Biochemist: Which surface of the target does this nanobody cover? The target is a Redoxin domain-containing protein from Lacibacter, possibly one domain of a longer chain. Both chains are numbered sequentially as shown.
Target: MRNILFTVVLFLAAFNIQAQTKADTIPAHLQNLRLPDFKLLLTDSSTSFYTEQLSKKKTTVLMSFSPDCDHCKNQTKELIENIQKLKSVQIVMATTYPFEMMKQFYIDYQISTYKNIIMGRDVLYFFPKYYRNHYLPLITIYNKNGELIHYFDGGVPTAKLIELATK
Starting design: QVQLQESGGGLVQSGGSLRLSCAASRNDSLIIRLGWYRQAPGNQRELVASISGNGSTNYVDSVKGRFTISRDIAENTVYLQMNSLNPEDTAVYYCKGLVLGSRELTTYWGKGTQVTVSS

Structural biologist: It covers a loop running from A23 to L33 and an edge made of L148 and the strand from I149 to D153, with Y135 alongside. Much of this is greasy: I26, L30, L33, I149, Y151 and F152. H150, Q31 and the exposed backbone add polar options. The binder's CDR1 and CDR2 meet the loop, helped by framework residues R71 and I73, while its CDR3 lies mainly along the strand. Structures and binding changes alike are computational predictions; no experiment has confirmed them.

Biochemist: Start with R33A+T107P. Binder R33, in CDR1, rests on the target's L33 and its side chain hydrogen-bonds to the backbone of target L148. T107 is near the end of CDR3. How does the pair alter the interaction?

Structural biologist: The interaction is predicted to be enhanced, so both replacements enter the working design. A33 gives up the hydrogen bond and only grazes target L33. T107 merely brushed I149 and H150, whereas P107 sits firmly against H150. That new contact may outweigh the loss, but the two effects aren't separated.

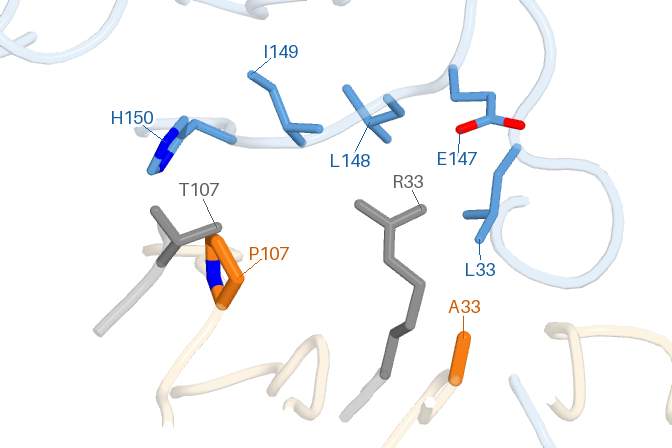
Close-up of R33A+T107P, with old side chains gray, new ones orange, and target residues L33, E147, L148, I149 and H150 blue. Throughout, dashed lines are the polar contacts of just the one model drawn; some don't hold up in repeat predictions, and the text doesn't count them.

Biochemist: What's the verdict on I32Y+T106L? I32 is in CDR1 and T106 in CDR3.

Structural biologist: Unfavourable, with much weaker binding predicted; the working design stands. I32 nestles among the target's I26, L30 and L33, and T106 hydrogen-bonds to H150. The variant has no reliably modelled complex, so there are no new contacts to compare. Leucine's side chain can't hydrogen-bond, and tyrosine is bulkier and more polar than isoleucine; either could contribute.

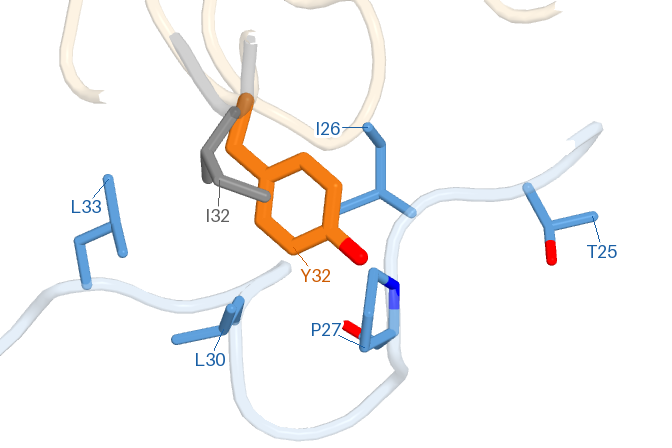
Close-up of I32Y, the variant laid onto the earlier design's pose, with target residues T25, I26, P27, L30 and L33.

Biochemist: In which direction does N54R+L100V move affinity? That's one residue in CDR2 and one in CDR3.

Structural biologist: Sharply downward, by prediction, so neither is kept. N54 lies against target Q31 and pairs with it backbone to backbone; L100 covers target L30. The variant's placement is too uncertain to show what replaces those contacts. Arginine adds charge and bulk, while valine offers less greasy surface than leucine, but the design can't apportion the blame.

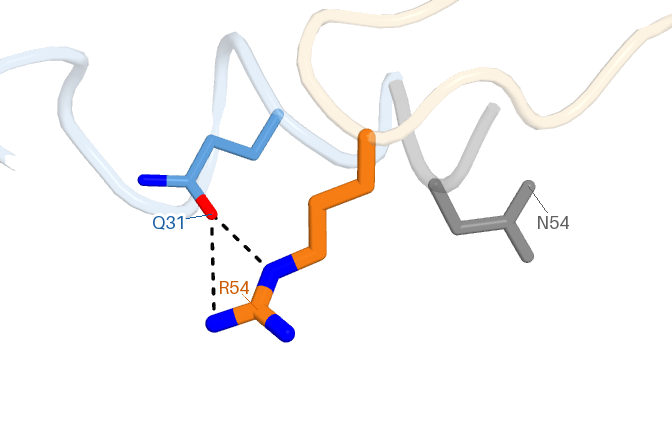
Close-up of N54R, with target residue Q31.

Biochemist: True or false: I32P+L105V would outperform the working design. L105 is in CDR3.

Structural biologist: False; it is predicted to underperform badly, and the working design is unchanged. I32 has the same three greasy neighbours as before. L105 contacts the target's L148 and Y151 and shares a backbone-to-backbone hydrogen bond with Y151. Again the model settles on no dependable complex. Both new side chains are smaller, so lost greasy contact is a plausible reason.

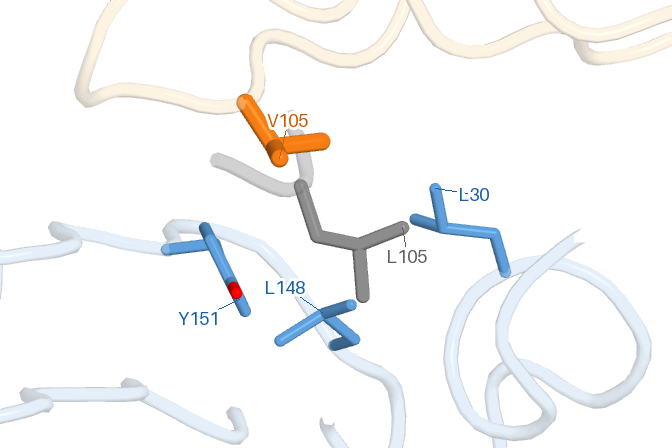
Close-up of L105V, with target residues L30, L148 and Y151.

Biochemist: Now V99I+L100W, neighbours in CDR3. V99 has no lasting target contact, and L100 covers target L30. What happens to the interaction?

Structural biologist: It is predicted to be enhanced, and both replacements are carried forward. I99 still makes no steady contact. W100 keeps target L30 and reaches Y151 as well, probably because its large aromatic side chain offers more surface. Elsewhere, binder R103 now lies against D153 and T106 against H150. Tryptophan is the likelier contributor, though the pair was not split.

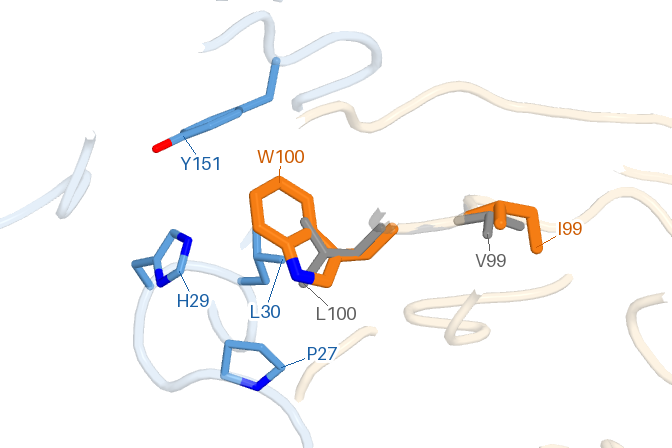
Close-up of V99I+L100W, with target residues P27, H29, L30 and Y151.

Biochemist: And the verdict on I31M+L105A? I31, in CDR1, only skims target I26.

Structural biologist: Unfavourable, with far weaker binding expected; both are dropped. L105 again has the most to lose, since it touches target L148 and Y151 and hydrogen-bonds to Y151 through its backbone. The variant's complex isn't modelled with confidence. Alanine removes most of leucine's greasy side chain, which may explain much of the drop, but I31M can't be cleared.

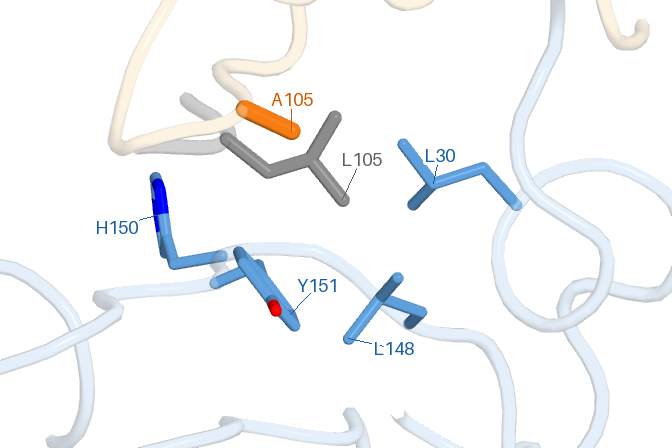
Close-up of L105A, with target residues L30, L148, H150 and Y151.

Biochemist: Which way does G101L+S102G push affinity? Both sit in the middle of CDR3, and neither has a steady target contact.

Structural biologist: Upward, by prediction, so the working design takes both. The contacts don't say why: L101 and G102 make no steady contact with the target either, and nothing else at the interface is seen to change.

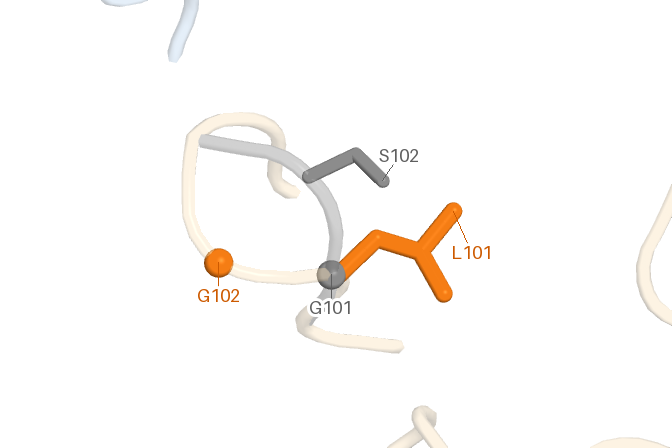
Close-up of G101L+S102G, with no target residue near enough to be drawn.

Biochemist: True or false: G53Y+P107M would outperform the working design. G53 is in CDR2, lightly touching the target's I26, L30, Q31 and L33, and P107 rests on H150.

Structural biologist: False; it is predicted to fall far short, and the working design stays. Y53 does settle on I26, and L105 gains target L30. But M107 shifts from H150 to I149, binder L30 leaves target P27, I32 leaves I26, and N54 loses its backbone pairing with Q31. The bulk of tyrosine may be disturbing its neighbours.

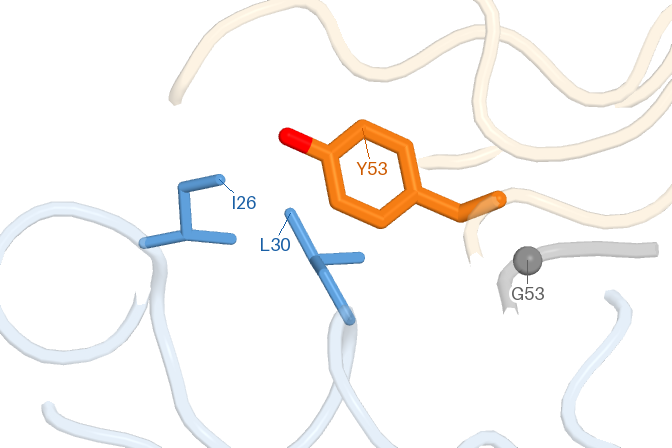
Close-up of G53Y, the old binder laid onto the new pose, with target residues I26 and L30.

Biochemist: How does L101V+P107Q alter the interaction? That revisits two earlier gains in CDR3.

Structural biologist: The interaction is predicted to be diminished, plainly rather than drastically, and neither replacement is kept. V101, like L101, has no steady contact. Q107 moves from H150 to I149, where a polar side chain meets a greasy one. R103 also loses its backbone pairing with D153, and T106 its hydrogen bond to H150.

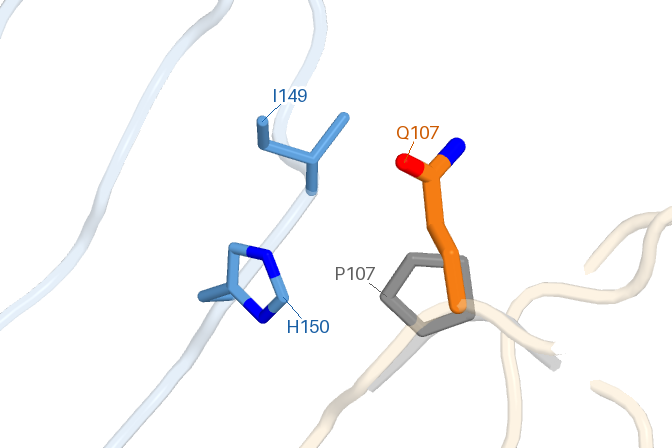
Close-up of P107Q, with target residues I149 and H150.

Biochemist: What's the verdict on G53P+P107Q, which moves a proline into CDR2 and takes one out of CDR3?

Structural biologist: Unfavourable, with weaker binding predicted; the working design holds. P53 gains firmer contact with the target's Q31 and L33. In exchange, I32 leaves L33, and N54 loses both its backbone hydrogen bond and its contact with Q31. Q107 again swaps H150 for I149. The new contacts seem not to repay those losses.

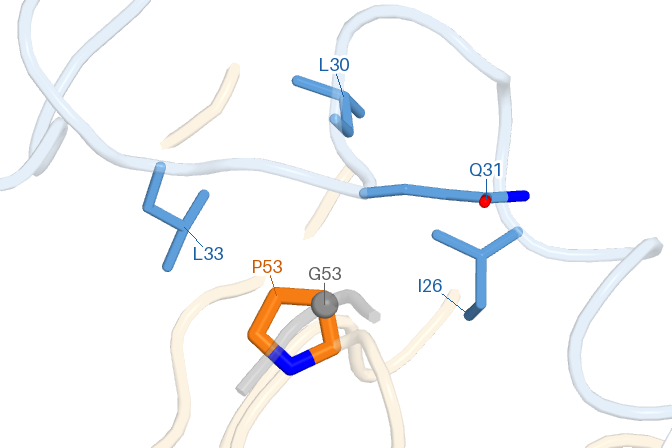
Close-up of G53P, with target residues I26, L30, Q31 and L33.

Biochemist: In which direction does L30Q+T106N move affinity? Binder L30, in CDR1, lies against the target's A23, I26 and P27; T106 touches and hydrogen-bonds to H150.

Structural biologist: Upward, by prediction, and both join the working design. Q30 trades those greasy contacts for a side-chain hydrogen bond to the backbone of target T25. N106 keeps everything T106 had at H150 and adds contact with F152. Each change brings something, so the gain can't be assigned to one.

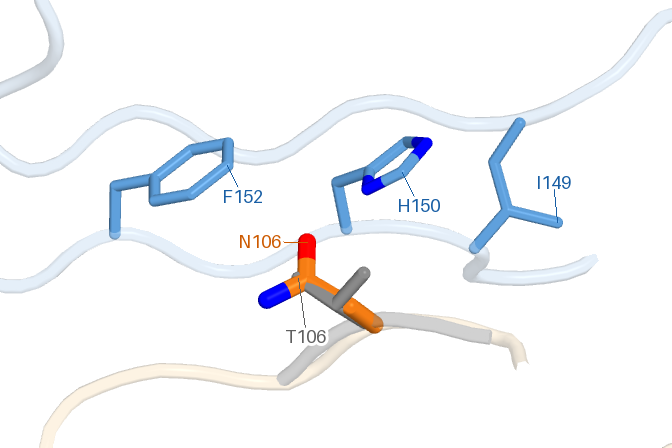
Close-up of T106N, with target residues I149, H150 and F152.

Biochemist: True or false: Q30E+P107Q would outperform the working design. The first swaps a neutral side chain for a charged one of similar size.

Structural biologist: False; it is predicted to do much worse, so neither is adopted. E30 loses the hydrogen bond to T25 and finds no steady contact. Its negative charge may sit poorly near the target's D24. Q107 once more meets I149 instead of H150, while I32 and R71 leave I26 and N54 leaves Q31.

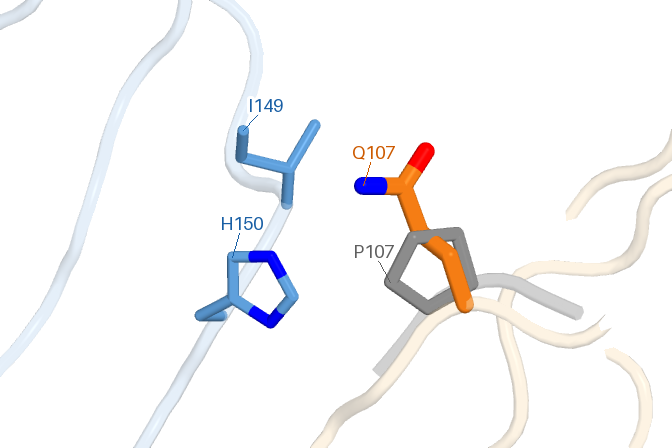
Close-up of P107Q, with target residues I149 and H150.

Biochemist: L105I+P107Y keeps a greasy residue at one CDR3 position and puts an aromatic one at the other. What becomes of the interaction?

Structural biologist: It is predicted to be greatly diminished, and the working design stays put. I105 keeps target L30, Y151 and the backbone pairing, but loses L148. Y107 turns to I149. W100 exchanges Y151 for P27, Q30 loses its hydrogen bond to T25, and R71 leaves I26. Even a side chain as greasy as leucine's may not fill the same space.

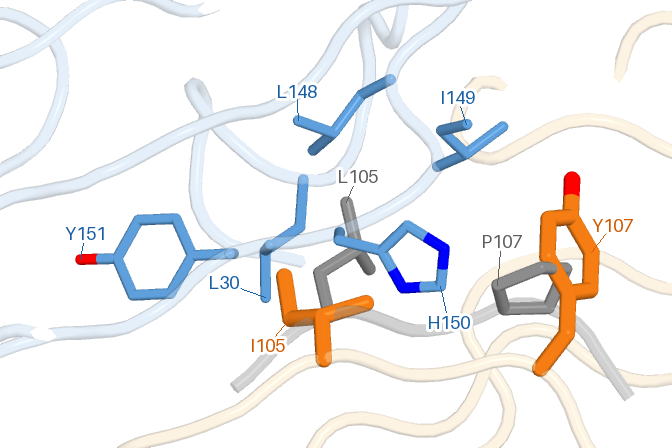
Close-up of L105I+P107Y, with target residues L30, L148, I149, H150 and Y151.

Biochemist: The verdict on D28I+I32H? Both are in CDR1, and D28 has no steady target contact.

Structural biologist: Unfavourable, with far weaker binding predicted; neither is kept. I32 is the residue with contacts at stake, against the target's I26, L30 and L33. No trustworthy complex emerges for the variant. Histidine is more polar than isoleucine, which probably suits that greasy trio less well.

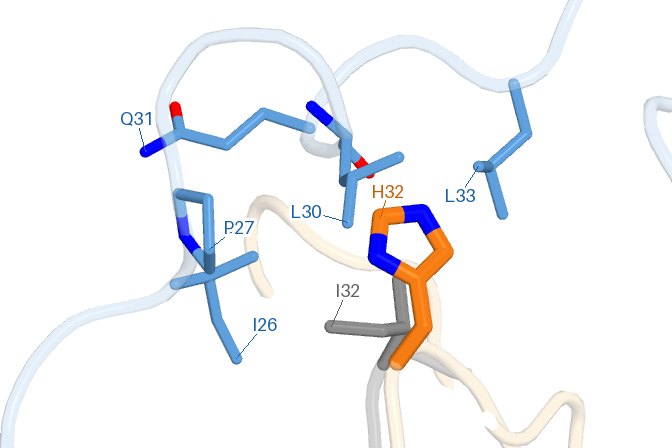
Close-up of I32H, the variant laid onto the earlier design's pose, with target residues I26, P27, L30, Q31 and L33.

Biochemist: Which way does I32R+A33I take affinity? A33 just grazes target L33.

Structural biologist: Steeply downward, by prediction, and the working design is unchanged. The variant's pose is again unreliable, so its contacts can't be read. Placing a positive charge among I26, L30 and L33 is a likely problem; the effect of the larger side chain at 33 remains unknown.

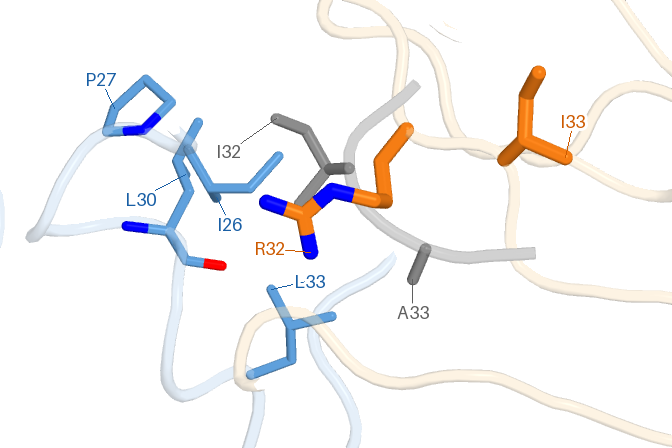
Close-up of I32R+A33I, with target residues I26, P27, L30 and L33.

Biochemist: So which design comes out best overall?

Structural biologist: The one carrying L30Q, R33A, V99I, L100W, G101L, S102G, T106N and T107P, predicted to bind far better than the start.
Final design: QVQLQESGGGLVQSGGSLRLSCAASRNDSQIIALGWYRQAPGNQRELVASISGNGSTNYVDSVKGRFTISRDIAENTVYLQMNSLNPEDTAVYYCKGLIWLGRELNPYWGKGTQVTVSS

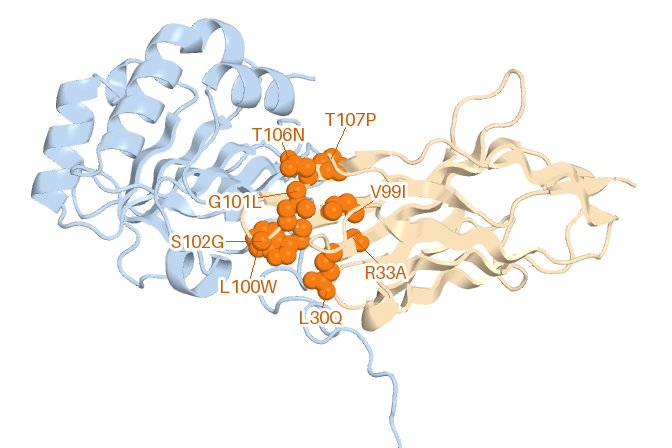
The whole final complex, target pale blue and binder pale orange, with side chains that differ from the start as orange spheres.

Biochemist: What does this target want from a binder?

Structural biologist: In CDR1, the predictions favor isoleucine at 32, set against the target's I26, L30 and L33. Tyrosine, proline, histidine and arginine all accompany large losses there, though always beside a second replacement. At 30, a neutral glutamine that can reach the T25 backbone looks better than glutamate.

In CDR2, keep N54 against Q31 and leave G53 small; tyrosine and proline at 53 both coincide with disrupted neighbours.

In CDR3, leucine at 105 looks hard to replace: valine, alanine and isoleucine all appear in much weaker designs. A broad aromatic at 100 suits L30 and Y151. At 106, favor a side chain that hydrogen-bonds to H150, as threonine and asparagine do. Proline at 107 also favors H150, whereas methionine, glutamine and tyrosine drift to I149 in weaker designs.

Avoid charge or added polarity in the greasy pocket around I32, and avoid trimming L105. Since every design changed two residues, these remain predicted preferences, not isolated effects.